# Side-chain swaps in a nanobody against a Streptomyces recombinase family protein

The target, a recombinase family protein from an unclassified Streptomyces (possibly a single domain): MKTEELTPSGDAPRAFIYDRHATATTAILDIRLDRCRAYALSQGWDIAGVWLDLGDHALGHHRPQFHALCMAMQETHGPAICLIGDWDRLTRDRAHGAEMRDKVRLAGGHCETAEGETNRSKERASSFGSLNPAL

The starting nanobody, numbered sequentially rather than by an antibody scheme: QVQLQESGGGLVQAGGSLRLSCAASGSVSRPNQMGWYRQAPGKQREFVAISSFFSTSYAGSVKGRFTISRDNAKNTVYLQMNSLEPEDTAVYYCNVILGADQYWGQGTQVTVSA

In silico complex, binder last:
């Protein structure tokens, strides 16, 4: 029944929380994850899960947990959000960031930060929401 | 509800080996990640090794010396620690991510003497 049953929360966005962390010390990672959870709660979103690329996987273009997030997102019906603490949690490389945001769009969702910025270019994205000049 | 039980810590001489275990019990079905963190005296907690469905990650300081593995039938994660150094002295914590939730063990002490 549960795979075929419609639920009242089918319209609520589902948050797919992503982070990366290259160094071994993880206190800031815990803080960022708590911010993402609190943000999702404040929005009324269900949290689908947490995906973390740690160590060497936090660097360069090989992001196996980001890819796993996108795969899980493709299997989800309804609005889906790749939720990150800030844009640097994807990457600091402008071109790589655009590729990652495109992969999320192709998976059926969009990216949003725990500060409310989205890659859909909302008005608050002008707090300079693309962050392109800062890269 | 998930409970984590670590074991396998102890005192060992430099160059020695230890195997840590962490058994997850309760309402556990296919954790997204299982892994190990550690905290040395006077330092912040740091990631050691993570096993996920599609990948395994190690902190640079343990790569090549430590191996993480999982027994999914027992919901247990292991850390084989070889070529131990005094710098590896710490409390080692098991960590499990199950969907949106994160669980921590109580820790097991590893002490590596010169």

All structures and outcomes below are computed predictions, not laboratory measurements.

1. The first variant changed binder asparagine 32 to tyrosine, serine 52 to alanine and serine 55 to arginine. In CDR1, Asn32 had hydrogen-bonded to the backbone of target Val50. In CDR2, Ser52 lay against target Gln65, while Ser55 bonded to that glutamine and touched target Pro64. The predicted verdict was a large loss. The variant could not be placed reliably on the target, possibly because bulky residues had replaced two small hydrogen-bonding ones.

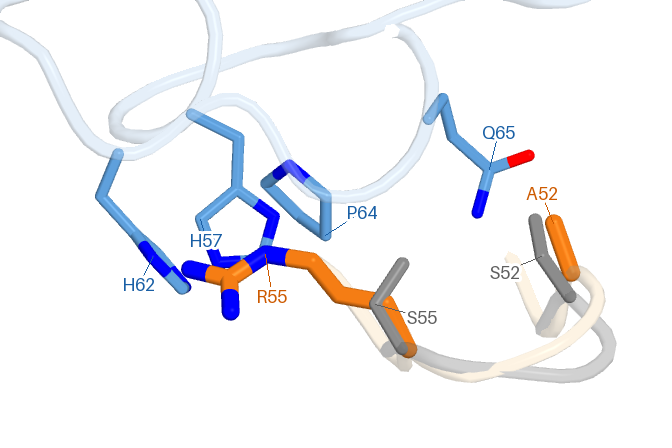
Serine 55 to arginine and serine 52 to alanine, overlaid on the earlier pose near target His57, Pro64 and Gln65, with old side chains gray, new ones orange and target residues blue. These views use one predicted model apiece and draw its polar contacts as dashes; only those that persist from model to model count as bonds in the text.

2. Binder serine 55 was changed to methionine and glycine 99 to aspartate. Ser55 had met target Pro64 and Gln65, and Gly99, in CDR3, had grazed target residues 48 to 50. Predicted affinity fell sharply. No dependable pose emerged, and either swap may have overfilled a tight space.

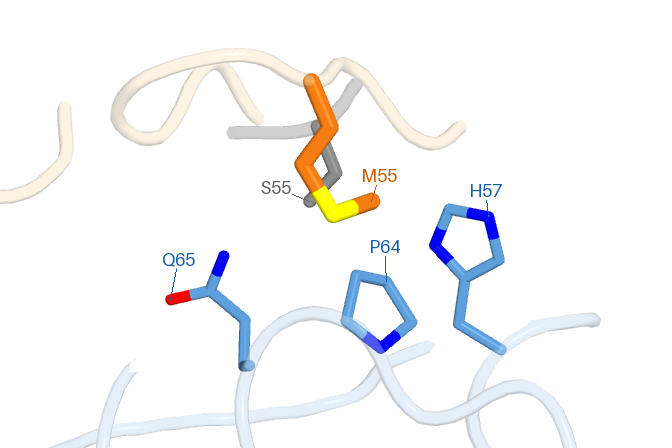
Serine 55 to methionine, overlaid on the earlier pose near target His57, Pro64 and Gln65.

3. This variant changed binder glutamine 33 to threonine and alanine 100 to glycine. Gln33 had brushed target Val50 and Leu52, and Ala100 had rested on target Ile47. Against the current lead, still the starting design, modelled binding was far weaker. Its placement was uncertain, though shortening both side chains plausibly removed useful contact.

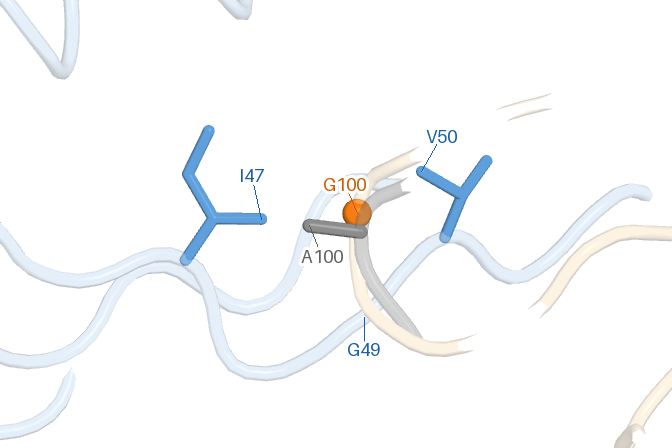
Alanine 100 to glycine, with target Ile47, Gly49 and Val50.

4. The next swaps were binder serine 57 to alanine and glycine 99 to asparagine. Ser57, in CDR2, had hydrogen-bonded to the backbone of target Leu54, and Gly99 had skimmed target residues 48 to 50. The computed result was a heavy loss, with no settled pose. The missing hydroxyl, the added side chain at 99, or both could have been responsible.

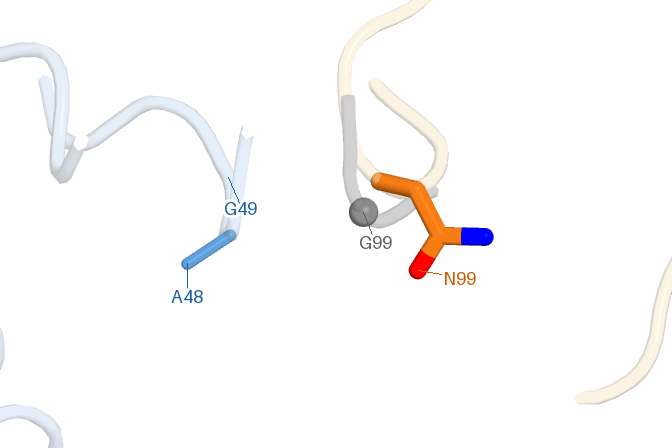
Glycine 99 to asparagine, with target Ala48 and Gly49.

5. Binder asparagine 32 was changed to serine and serine 52 to aspartate. The old residues had bonded to the target's Val50 backbone and leaned on its Gln65, respectively. Predicted affinity went down. Asp52 gained a hydrogen bond to target Gln65, but Ser32 hardly reached Val50, and binder Ser55 lost contact with target Pro64. These losses apparently outweighed the gains.

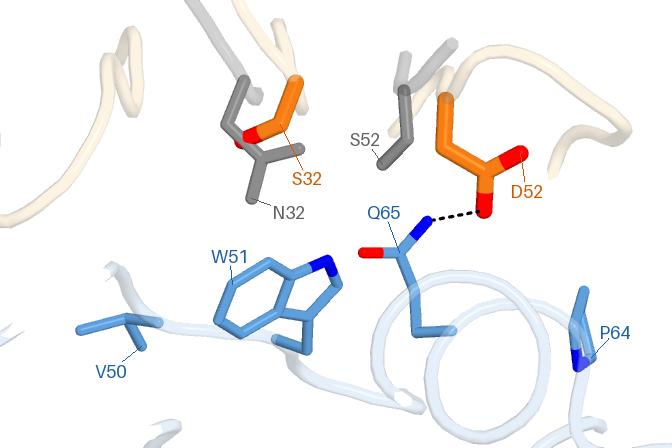
Serine 52 to aspartate and asparagine 32 to serine, with target Val50, Pro64 and Gln65.

6. This variant changed binder serine 52 to glutamine, phenylalanine 54 to aspartate and alanine 100 to tryptophan. Ser52 had touched target Gln65, Phe54 in CDR2 had covered target Ala68 and Met71, and Ala100 had met target Ile47. It was predicted to bind far more weakly than the current lead. No reliable pose was found. A charge facing a nonpolar helix surface was one likely liability, and the much larger residue at 100 another.

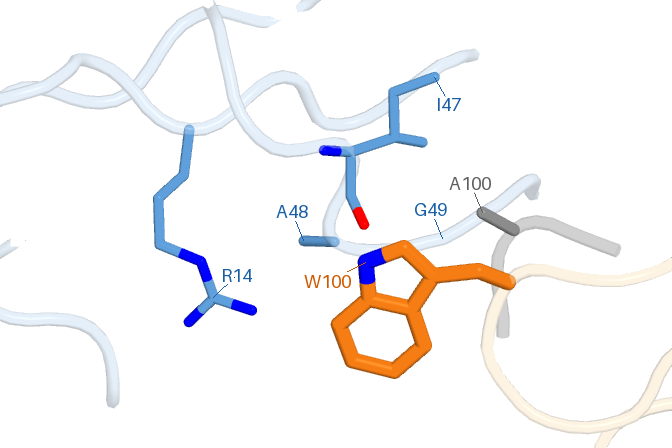
Alanine 100 to tryptophan, overlaid on the earlier pose near target Arg14, Ile47, Ala48 and Gly49.

7. The swaps were binder glutamine 33 to aspartate, phenylalanine 54 to aspartate and alanine 59 to glycine. Phe54 had packed against target Ala68 and Met71, while Gln33 only grazed target Val50 and Leu52, and Ala59 target Ala24. The predicted verdict was a large loss, with the binding geometry unresolved. Both aspartates replaced residues near nonpolar groups, where shedding water from a charge is costly.

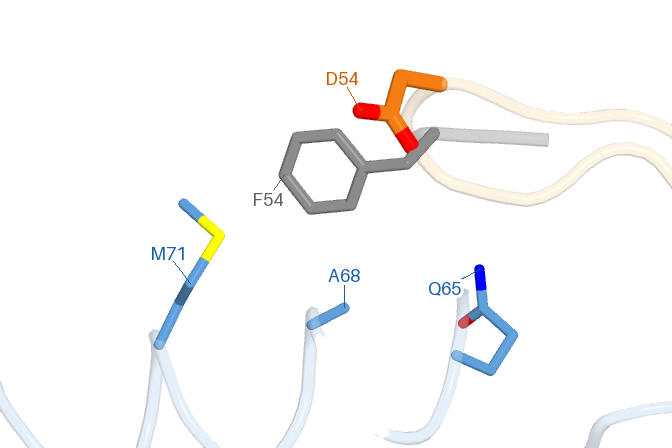
Phenylalanine 54 to aspartate, overlaid on the earlier pose near target Gln65, Ala68 and Met71.

8. Binder glutamine 33 was changed to valine and serine 52 to asparagine. Gln33 had lightly touched target Val50 and Leu52, and Ser52 had sat against target Gln65. Computed affinity dropped steeply, and the complex had no trustworthy pose. Valine, like threonine and aspartate, may have been too short for position 33, although none was tested alone.

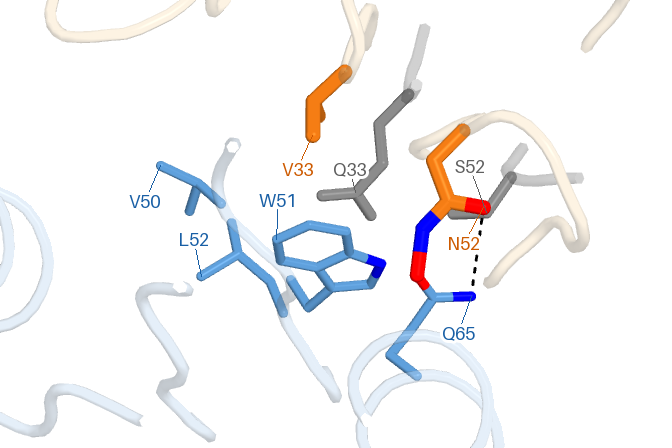
Glutamine 33 to valine and serine 52 to asparagine, with target Val50, Leu52 and Gln65.

9. This variant changed binder isoleucine 50 to glutamine and isoleucine 97 to tryptophan. Ile50 in CDR2 had packed against target Leu54, and Ile97 in CDR3 against target Leu52. Modelled binding was stronger, and the variant became the current lead. Trp97 spanned target Val50 and Leu52, whereas Gln50 made only glancing contacts. Binder Gln33 gained a hydrogen bond to the target's Val50 backbone, and binder Ser52 one to its Gln65. The broad indole ring probably suited the hydrophobic strand, though its effect was not isolated.

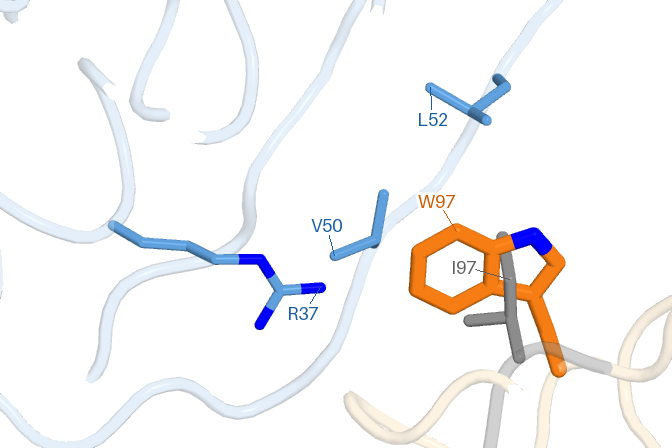
Isoleucine 97 to tryptophan, with target Arg37, Val50 and Leu52.

10. The next swaps were binder proline 31 to phenylalanine, serine 52 to asparagine and serine 57 to aspartate. Pro31 had no lasting target contact, Ser52 bonded to target Gln65, and Ser57 bonded to the target's Leu54 backbone and touched its His57. The predicted verdict was a gain, and all three were carried forward. Asp57 kept the backbone bond and added one to target His57. Asn52 both bonded to and packed against Gln65, binder Gln50 reached the target's Leu52 backbone, and Phe31 made no steady contact. The richer polar network probably helped. Asn52 had also appeared in variant 8, so its companions evidently mattered.

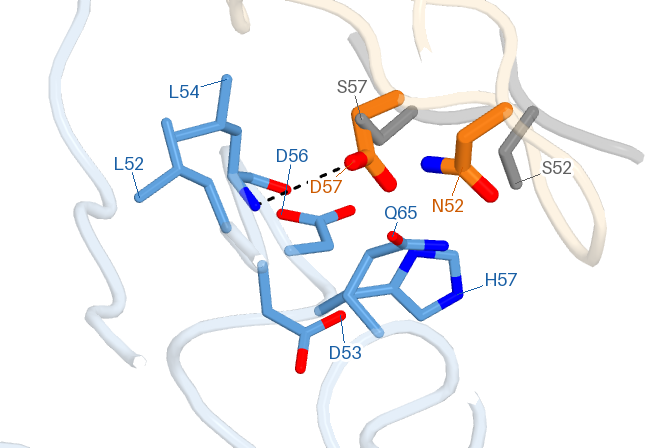
Serine 57 to aspartate and serine 52 to asparagine, with target Leu52, Leu54, His57 and Gln65.

11. Binder serine 55 was changed to threonine and alanine 100 to serine. They had rested on target Pro64 and Ile47, respectively. Predicted affinity fell sharply. Both new residues kept the same partners, so the contacts did not explain the result.

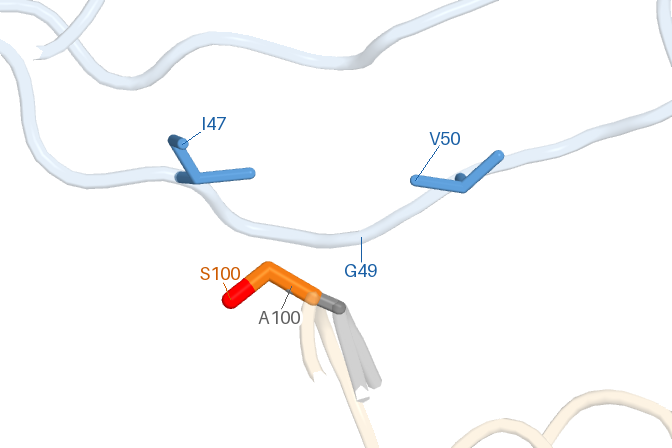
Alanine 100 to serine, with target Ile47, Gly49 and Val50.

12. This variant changed binder glutamine 50 to phenylalanine and serine 55 to tryptophan. Gln50 had bonded to the target's Leu52 backbone and touched its Leu54, while Ser55 lay against target Pro64. Relative to the current lead, expected binding was far weaker, with no clear pose. Phenylalanine could not make the glutamine's hydrogen bond, and either ring may have caused crowding.

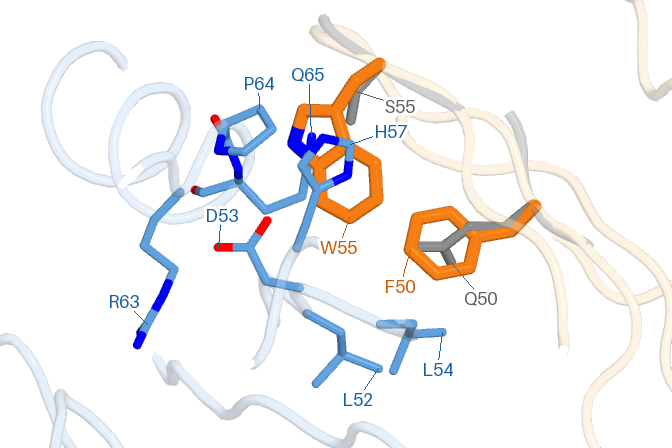
Serine 55 to tryptophan and glutamine 50 to phenylalanine, overlaid on the earlier pose near target Leu52, Leu54, Pro64 and Gln65.

13. The swaps were binder threonine 56 to tryptophan and aspartate 57 to serine. Thr56 had grazed target His57, and Asp57 had bonded to that histidine and to the target's Leu54 backbone. The computed result was a loss. Trp56 added no real contact, and Ser57 touched the histidine but made neither bond, which suggested that the carboxylate had been useful.

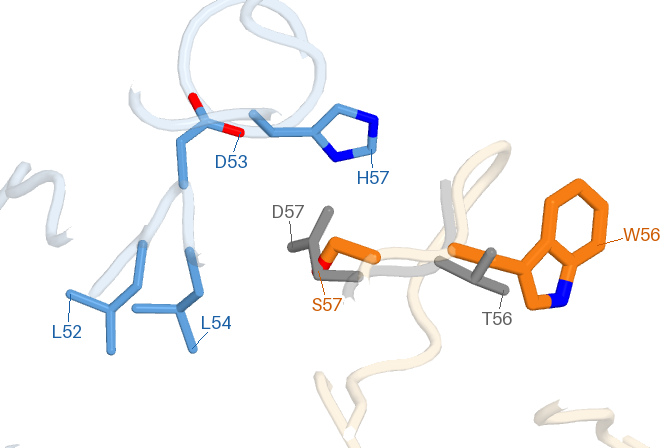
Aspartate 57 to serine and threonine 56 to tryptophan, with target Leu54 and His57.

14. Binder phenylalanine 53 was changed to glycine and glycine 99 to alanine. Phe53, in CDR2, had no persistent target contact, and Gly99 had skimmed target residues 48 to 50. Predicted affinity dropped steeply, and no pose could be assigned with confidence. Glycine may have loosened CDR2, or even a methyl group at 99 may have obstructed the approach to the target strand.

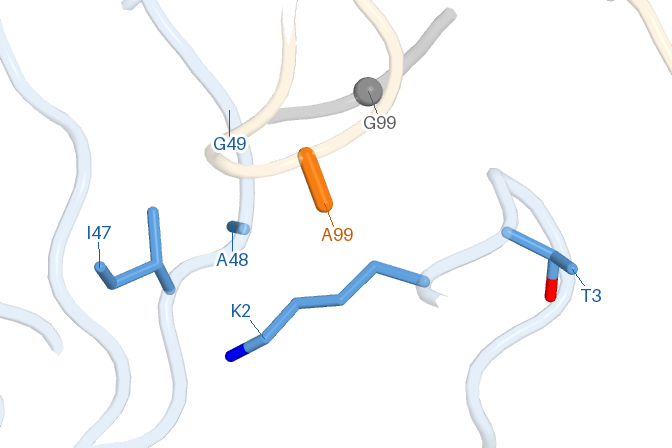
Glycine 99 to alanine, with target Ile47, Ala48 and Gly49.

15. This variant changed binder glutamine 33 to methionine and phenylalanine 53 to proline. Gln33 had bonded to the target's Val50 backbone, while Phe53 made no steady contact. It was predicted to bind more strongly and became the current lead. Met33 gave up that bond and packed against target Gln65, and Pro53 stayed clear of the target. Binder Ser55 bonded to Gln65 and the binder's Ala100 backbone to target Arg37, although binder Asp57 lost its bond to the target backbone. Methionine's reach or a stiffer CDR2 could have accounted for the gain.

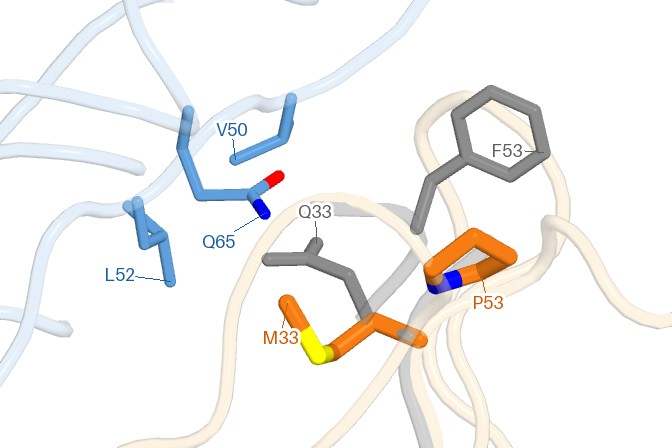
Glutamine 33 to methionine and phenylalanine 53 to proline, with target Val50, Leu52 and Gln65.

16. The swaps were binder phenylalanine 54 to leucine, serine 55 to threonine and tyrosine 58 to proline. Phe54 had covered target His67, Ala68 and Met71, Ser55 had touched target Pro64 and bonded to Gln65, and Tyr58 had brushed target Gly55. The predicted verdict was a loss. Leu54 no longer reached His67, Thr55 lacked the bond to Gln65, and Pro58 only grazed target His57. A looser grip on the helix probably outweighed contacts gained elsewhere.

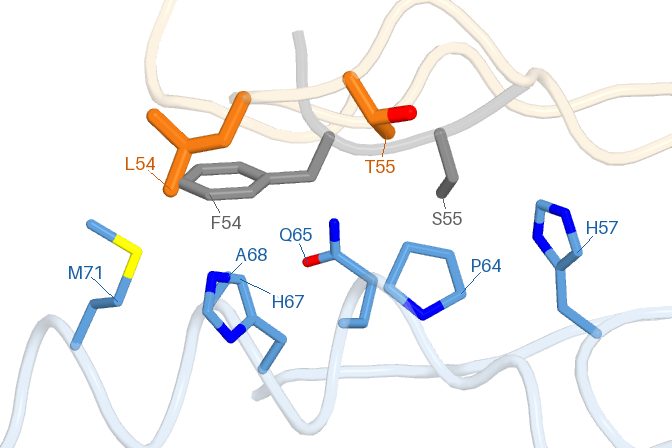
Phenylalanine 54 to leucine and serine 55 to threonine, with target Pro64, Gln65, His67, Ala68 and Met71.

17. Binder phenylalanine 54 was changed to tyrosine and serine 55 to aspartate. The old pair had engaged target Pro64, Gln65, His67, Ala68 and Met71. Computed affinity fell sharply. Tyr54 lost contact with Met71, and Asp55 bonded to target His62 instead of Gln65. The added hydroxyl and charge may have suited this partly nonpolar surface poorly.

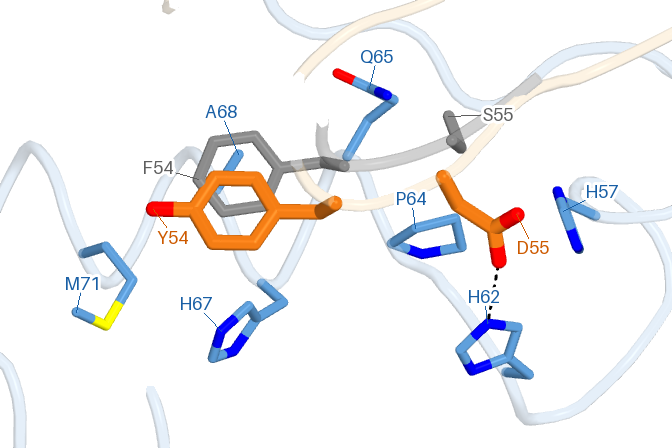
Phenylalanine 54 to tyrosine and serine 55 to aspartate, with target His62, Gln65, His67, Ala68 and Met71.

Variant 15 was the best design overall. It combined the swaps of variants 9, 10 and 15, had a confidently modelled interface, and was predicted to bind far better than the starting nanobody.

Its sequence: QVQLQESGGGLVQAGGSLRLSCAASGSVSRFNMMGWYRQAPGKQREFVAQSNPFSTDYAGSVKGRFTISRDNAKNTVYLQMNSLEPEDTAVYYCNVWLGADQYWGQGTQVTVSA

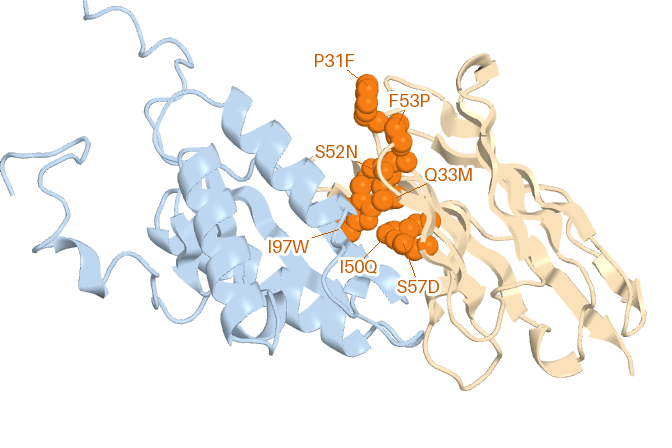
The final complex, with the target pale blue, the binder pale orange and side chains that differ from the start as orange spheres.

The predictions favored a binder that covered the target's hydrophobic strand and gripped the nearby helix, although no swap was tested alone. On the strand, they favored a large aromatic at binder position 97, over target Leu33, Val50 and Leu52, and a glutamine at 50, bonded to the target's Leu52 backbone. Small residues suited the rest of CDR3: binder Gly99 paired backbone to backbone with target Val50, and binder Ala100 met target Ile47 and Arg37.

On the helix, they favored a nonpolar ring at binder 54 against target His67, Ala68 and Met71. Target Gln65 was best served by a long, flexible methionine at binder 33 and hydrogen bonds from binder Asn52 and Ser55. An aspartate at binder 57 suited target His57. The framework also contributed, with binder Phe47 against target Ala24 and Leu54, and binder Lys63 forming a salt bridge with target Asp56.

The predictions argued against short side chains at binder 33, smaller or more polar ones at 54, anything larger than serine at 55, and replacing Gly99 or Ala100.